The target is a bacterial cupin type-2 domain-containing protein.

Target sequence: MIRCVRLLTGADQQSHVQIGRLDLSPGRNDDLVSAAMASTRVTAEETATGGTLAWHTAPVRQLVVTLAGTLVFTTRDGEEFTLAPGDVLLAEDTAGSGHQWRLVDDDPWRRLYIVLADGAEVPFLAD

Starting minibinder sequence: GDEAAEAEILRELQELQKDLARLRAENGPDPDSELSKRIEEKIASLKSKIAAAKSSSSGLKLLADMLEAKENSYNQLFFRNIQ

Here is the predicted structure of the unmutated complex.
């Protein structure tokens, strides 16, 4: 299972959280595989321990794949979730009141950003 | 009410988002560019309109939160592209 958190802007212009997973199905050799996700750019970033970012929106629709570090994210409505190594964030709150995050352990936050192509389908299943 | 003023502020925030999307499409935003200056002027204008509103309604608070999020997103993009 690959945990995926979906962060999206509702009609109320607030960010909202859906906890779930990527939809994986058996492939030819019994590996579990998702449908392909069309993407345009991948970047890597590292933020030193103690890092935070004040209220902001996602810059583009993207996946954020956490490789190291533990993050706490909060929305203006007070929803909260963590990202830990192996977790995927589907960041879709490109409008509205946004979210903030803080790094909560002694490891730096190491992650990949995967920018999704316009109209790309993401195989997300809400819990 | 401030319904008409809030609707206008919301419309202007949506235009600001379009301008930010255009800025993100450019490699290496220039703070002296006309697009960056227009974005900064829109942010200042929206701050003034929100400050001039007579109420502290939940609708006005939401608009202030949206503007804060956009300003921080703009500043984040700017700092990443300049040193």
């Amino acid at each position: 299972m690959i945990r995926c958190v979906r962060l999206l802007t509702g009609a109320d212009q607030q960010s909202h959280v859906q906890i779930g997973r990527l939809d994986l199905s058996p492939g030819r050799n019994d590996d579990l595989v998702s449908a392909a996700m069309a993407s345009t750019r991948v970047t890597a970033e590292e933020t030193a321990t103690g890092g935070t970012l004040a209220w902001h929106t996602a810059p583009v629709r993207q996946l954020v794949v956490t490789l190291a570090g533990t993050l706490v994210f909060t929305t203006r409505d007070g929803e909260e979730f963590t990202l830990a190594p192996g977790d995927v964030l589907l960041a879709e709150d490109t409008a509205g009141s946004g979210h903030q995050w803080r790094l909560v352990d002694d490891d730096p936050w190491r992650r990949l950003y995967i920018v999704l192509a316009d109209g790309a389908e993401v195989p997300f299943l809400a819990d | 009410g401030d319904e008409a003023a809030e609707a206008e502020i919301l419309r202007e925030l949506q235009e600001l988002q379009k301008d930010l999307a255009r800025l993100r499409a450019e490699n290496g935003p220039d703070p002296d560019s006309e697009l960056s200056k227009r974005i900064e002027e829109k942010i200042a204008s929206l701050k003034s309109k929100i400050a001039a509103a007579k109420s502290s309604s939940s609708g006005l608070k939401l608009l202030a939160d949206m503007l804060e999020a956009k300003e921080n997103s703009y500043n984040q993009l700017f700092f990443r592209n300049i040193q």

All structures and binding changes here were computed by a model that assesses predicted interfaces, and none was measured.

## Variant 1: L62I/D65E/E68P

All three edits fell in the binder's helix 3. L62 packed against target Q13, D65 held target R76 by a salt bridge and a backbone hydrogen bond, and E68 paired with the same arginine while touching target W55. Predicted binding was far weaker than for the starting design, and the model could not place the binder reliably. Proline disrupts a helix's hydrogen bonding, making E68P a likely but unproven cause.

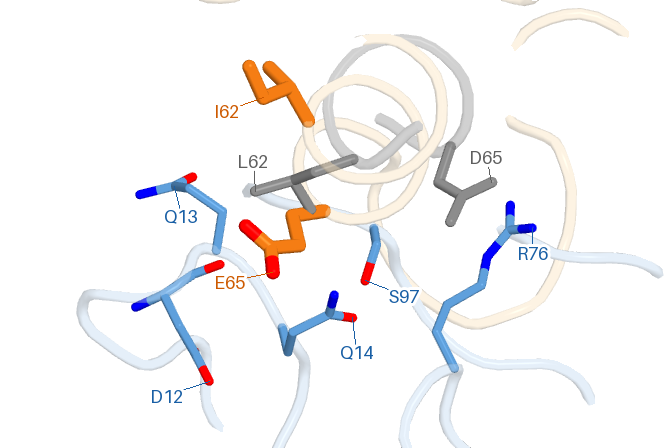
L62I and D65E laid onto the earlier pose near target Q13 and R76, with old side chains in gray, new ones in orange and target residues in blue. The close-ups each come from a single predicted structure, whose polar contacts are dashed; the text follows the consensus of the predictions, so the two can differ.

## Variant 2: E68D/K70R

Binder E68 contacted target W55 and R76, and K70 hydrogen-bonded to target T57 and the T94 backbone. The variant scored below the starting design. D68 kept the salt bridge but left W55, while R70 kept the T57 bond and traded the T94 bond for packing on target A95. Both charges were conserved, so side-chain length and shape probably mattered.

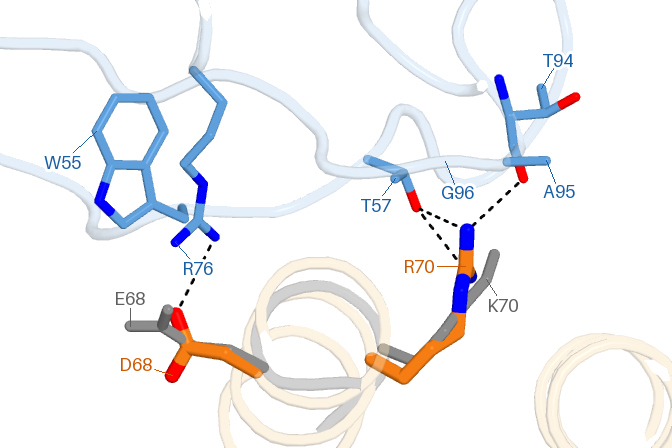
K70R and E68D with target W55, T57, R76, T94 and A95.

## Variant 3: R24Q/E68A/K70R

R24, in binder helix 1, lay against target P59, while E68 and K70 engaged the target's R76 and T57. Together the edits were computed to be strongly unfavorable, and no dependable pose emerged. Alanine cannot form the R76 salt bridge, which may have contributed.

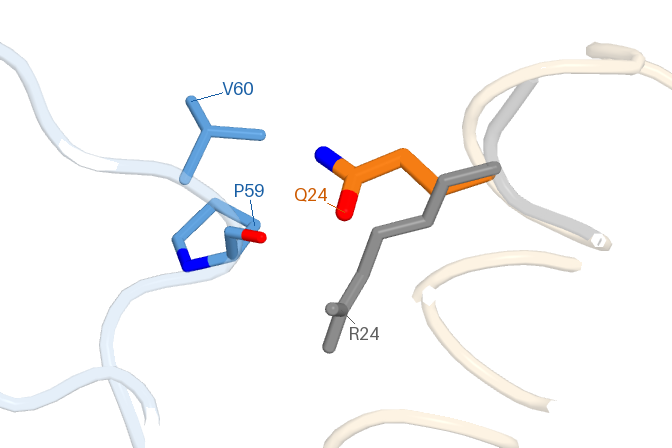
R24Q laid onto the earlier pose beside target P59 and V60.

## Variant 4: S73T/Q76N

In helix 3, binder S73 hydrogen-bonded to the side chain and backbone of target T57, and Q76 rested on target L53. Predicted binding was stronger, and this variant became the working design. T73 kept both bonds and added packing on target P59, and N76 stayed on L53. Binder R24 also gained contacts with target T43, V60 and V115. Threonine's extra methyl group plausibly filled space without sacrificing the hydroxyl, although the two edits were not separated.

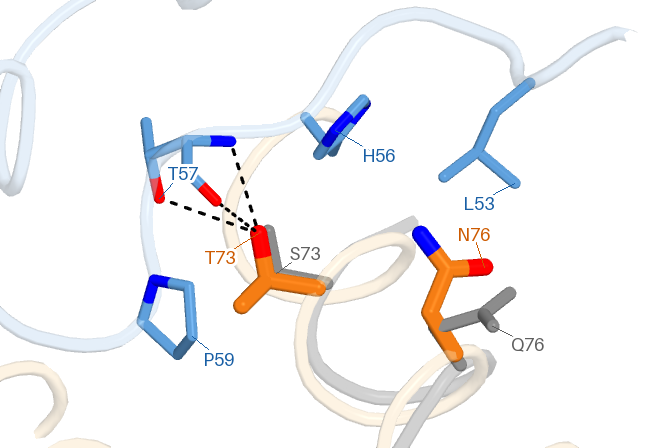
S73T and Q76N with target L53, H56, T57 and P59.

## Variant 5: A21L/A25G/A69V

In helix 1, binder A21 grazed target P59 and V60, and A25 grazed target R41. A69, in helix 3, packed on target H56. This combination scored below the working design. V69 touched target W55, H56, T57 and S97, but the pose shifted and neither L21 nor G25 held a contact. The binder's terminal Q83 gained contacts while its Q17 and R24 lost some. Valine may have been too bulky for its site, and glycine may have loosened helix 1.

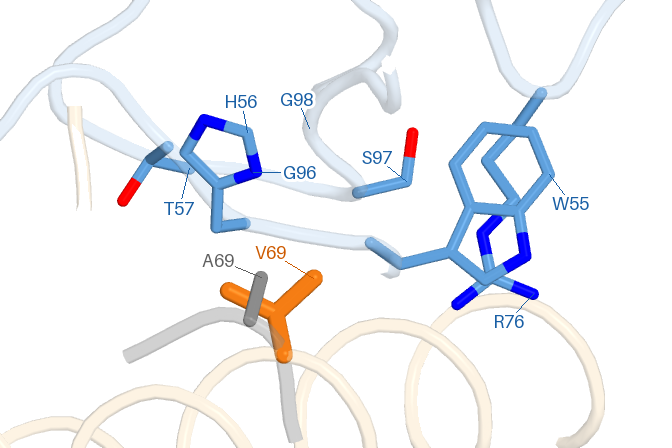
A69V with target W55, H56, T57 and S97.

## Variant 6: A21M/N76L/R80Y

Binder A21 sat at the edge of target P59 and V60, and N76 lay on target L53. R80, in the binder's tail, formed a salt bridge with target E45 but was also near the positively charged target R111. Predicted binding was much weaker, with no trustworthy placement of the binder. All three new side chains were more hydrophobic, but the contacts could not show which was responsible.

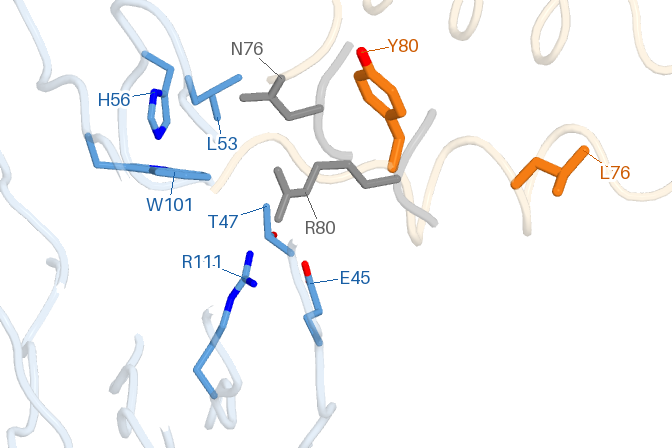
R80Y and N76L with target E45, L53 and R111.

## Variant 7: E68K/K70Q

Binder E68 paired with target R76, and K70 donated hydrogen bonds to target T57 and T94. The variant scored far below the working design. K68 only brushed target W55, Q70 had no lasting contact, and helix 1 lost hydrogen bonds as well. Putting a positive charge by R76 while removing lysine's two bonds probably undid neighboring anchors.

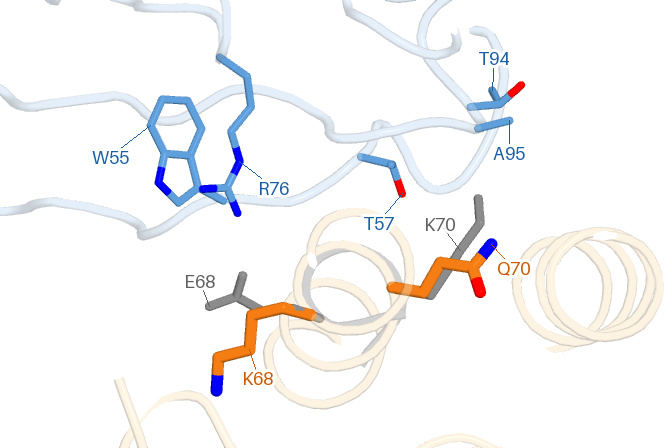
K70Q and E68K with target W55, T57, R76 and T94.

## Variant 8: T73G

Binder T73 made two hydrogen bonds to target T57 and packed on target P59. Removing its side chain was computed to be unfavorable. G73 lost all of these and merely skimmed target H56, and binder Q17 and R24 lost contacts too. This single edit supported a role for the hydroxyl, though glycine's poor fit in helices may have added to the cost.

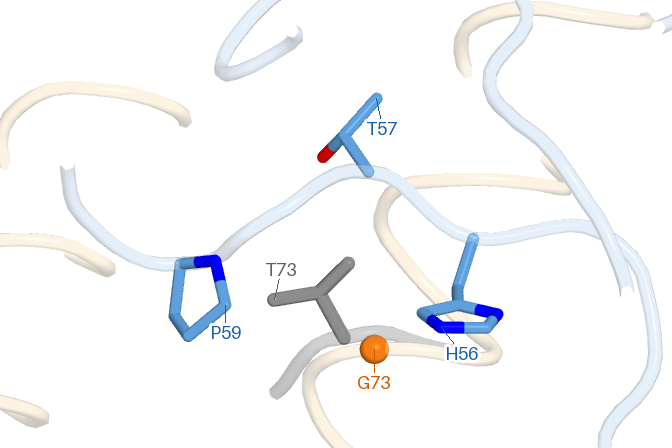
T73G with target H56, T57 and P59.

## Variant 9: R24A

Binder R24 hydrogen-bonded to target T43 and Q62 and packed on P59, V60 and V115, but its charge lay close to target R41. Alanine here gave stronger predicted binding, and the edit joined the working design. A24 stayed against P59 and made a backbone hydrogen bond to R41. Binder A69 gained packing on target S97, and R80 no longer sat close to target R111. Relief of charge repulsion likely outweighed the arginine's lost contacts.

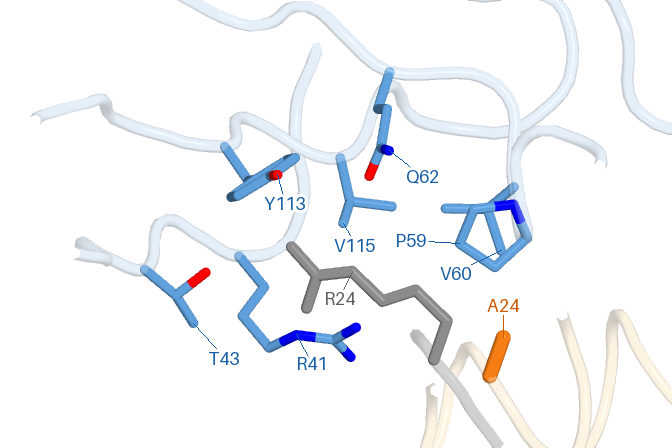
R24A with target R41, T43, P59, V60, Q62 and V115.

## Variant 10: R38K

R38, in binder helix 2, had no persistent contact with the target. Predicted binding was essentially unchanged, and the edit was not kept. K38 made no contact either, as expected for a charge-preserving swap away from the interface.

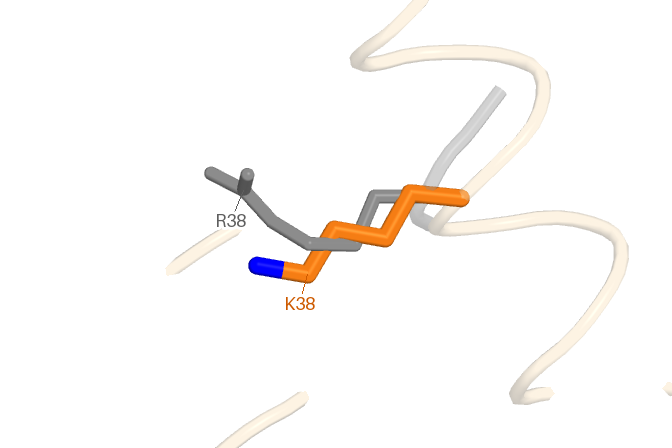
R38K, with no target residue near enough to be drawn.

## Variant 11: A24E/E68K/A69I

Binder A24 contacted target R41 and P59, E68 paired with target R76, and A69 fitted against target H56 and S97. The set was computed to be highly unfavorable and left the pose uncertain. It shared the charge reversal of variant 7 and, like variant 5, enlarged position 69. Either could have masked any attraction between E24 and target R41.

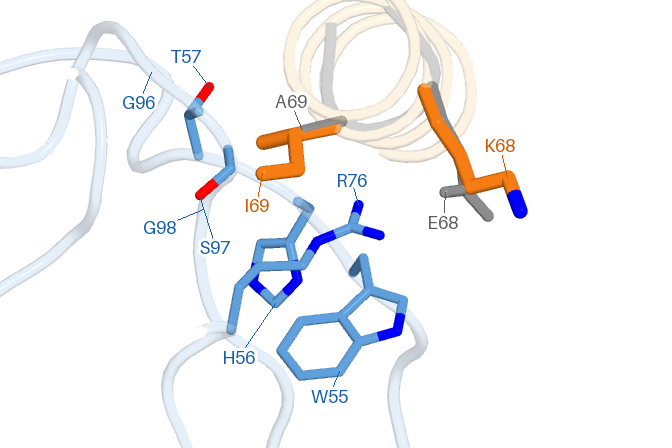
A69I and E68K laid onto the earlier pose near target W55, H56, R76 and S97.

## Variant 12: Q17R/L46I/I82Q

Binder Q17, in helix 1, hydrogen-bonded to the backbone of target T94. Neither L46 in helix 2 nor I82 in the tail had a steady contact. The variant scored about level with the working design and was set aside. R17 hydrogen-bonded to T94 and packed on it and target A95, I46 remained out of contact, and Q82 lightly touched the patch around target E45. Binder E26 gained a backbone bond to target R41. These changes may have been minor or offset one another.

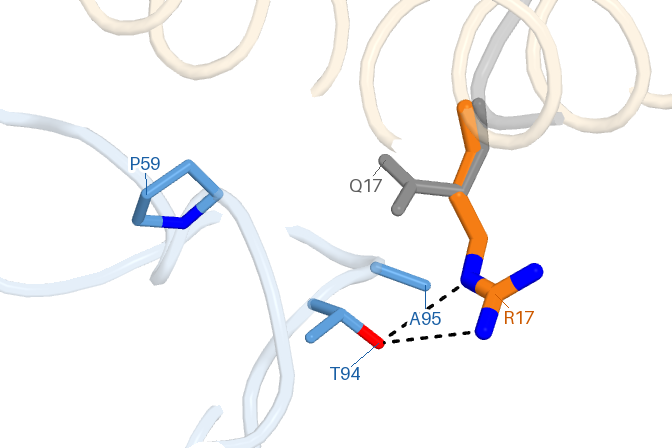
Q17R with target P59, T94 and A95.

## Variant 13: N72Y

Binder N72, in helix 3, hydrogen-bonded to the backbone of target W55. With tyrosine, predicted binding was far weaker. Y72 packed on target L53 and A54, but the hydrogen bond was gone. The exposed backbone apparently needed a short polar partner, and aromatic packing did not compensate.

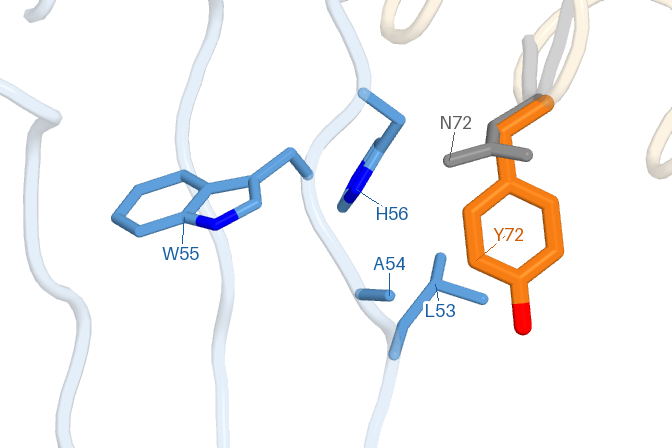
N72Y with target L53, A54, W55 and H56.

## Variant 14: E26D/D65L/M66L

Binder E26, in the loop after helix 1, was in glancing contact with target R41. D65 formed a salt bridge and a backbone bond with target R76, and M66 packed on target Q13 and G96. The result scored well below the working design, by a wide margin. D26 gained a backbone bond to R41 and L66 added target S97 to its contacts, but L65 retained only packing on R76. Losing those polar links was the likeliest cause.

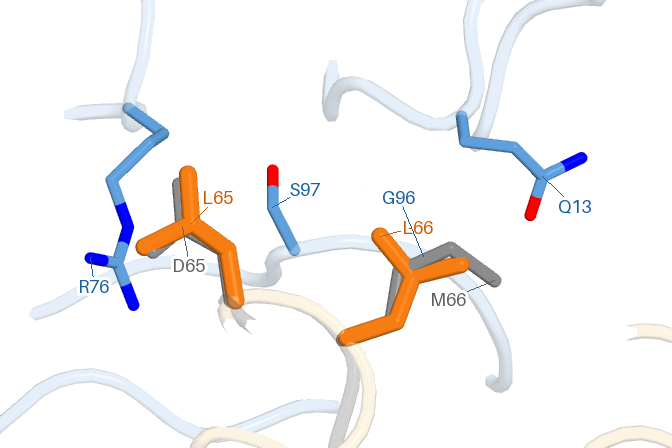
M66L and D65L with target Q13, R76, G96 and S97.

## Variant 15: D2Q/R80G/I82Q

D2 lay at the start of binder helix 1, and R80 and I82 in the tail. None held a steady target contact, R80 having lost its earlier salt bridge. The edits were computed to be favorable, and all three entered the working design. Q2 stayed clear of the target and G80 just reached target E45. Q82 packed on E45 and made a backbone hydrogen bond to it, while binder Q83 settled on target H56 and P59. Since I82Q had brought no net gain in variant 12, glycine's flexibility may have helped the tail lie down, though no edit was tested alone.

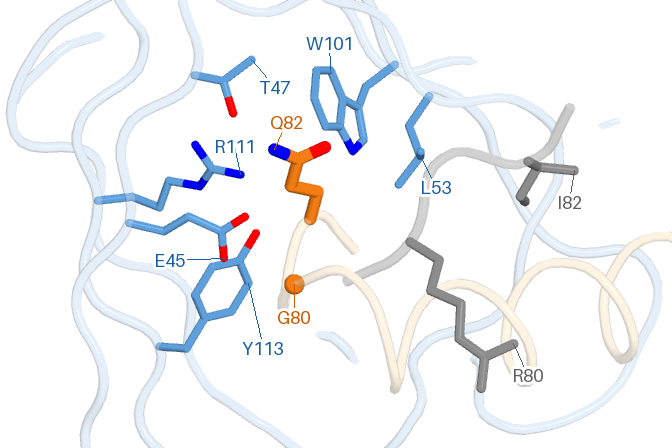
I82Q and R80G near target E45, W101, R111 and Y113, with the old binder laid onto the new pose.

## Variant 16: Q17R/D30S

Binder Q17 bonded to the target T94 backbone, while D30, in the loop after helix 1, had no stable contact. Predicted binding was weaker, so the working design stood. R17 packed on target T94 and A95 without a hydrogen bond, and S30 remained off the target. Arginine had kept a bond to T94 in the neutral variant 12, so losing it here may explain the difference, though D30S could also have contributed.

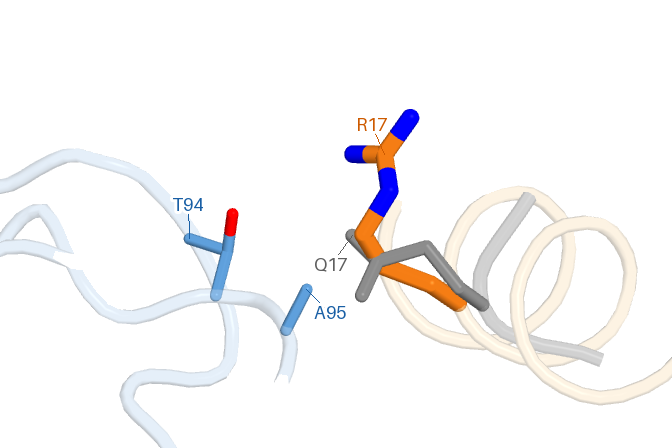
Q17R with target T94 and A95.

## What the predictions favor

The best design was variant 15, carrying D2Q/R24A/S73T/Q76N/R80G/I82Q. It scored far above the starting design, and its interface was predicted with confidence.

Final sequence: GQEAAEAEILRELQELQKDLARLAAENGPDPDSELSKRIEEKIASLKSKIAAAKSSSSGLKLLADMLEAKENTYNNLFFGNQQ

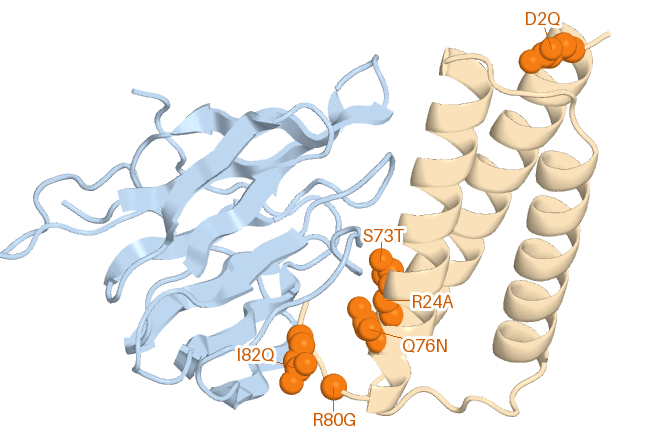
The final complex, with the target in pale blue, the binder in pale orange and side chains that differ from the start as orange spheres.

Binder helix 3 carried much of the interface. The predictions favored acidic D65 and E68 around target R76, lysine at 70 for target T57 and T94, a short amide at 72 for the target W55 backbone, and a small hydroxyl-bearing residue at 73 for target T57. Binder L62, M66, A69 and N76 supplied packing. The evidence was most direct at 72 and 73, where single edits were tested.

In helix 1, the predictions favored a small uncharged residue at 24, allowing backbone bonds from A24 and A25 to target R41, and a hydrogen-bonding residue at 17 for target T94. After G80, the binder's last three residues bonded through their backbones to target E45, Y113, H56 and H99.

The predictions argued against positive charge beside target R41 or R76, proline or glycine in helix 3, bulk at 69, and trading hydrogen bonds or salt bridges for hydrophobic contact, although several of these lessons rested on combined edits.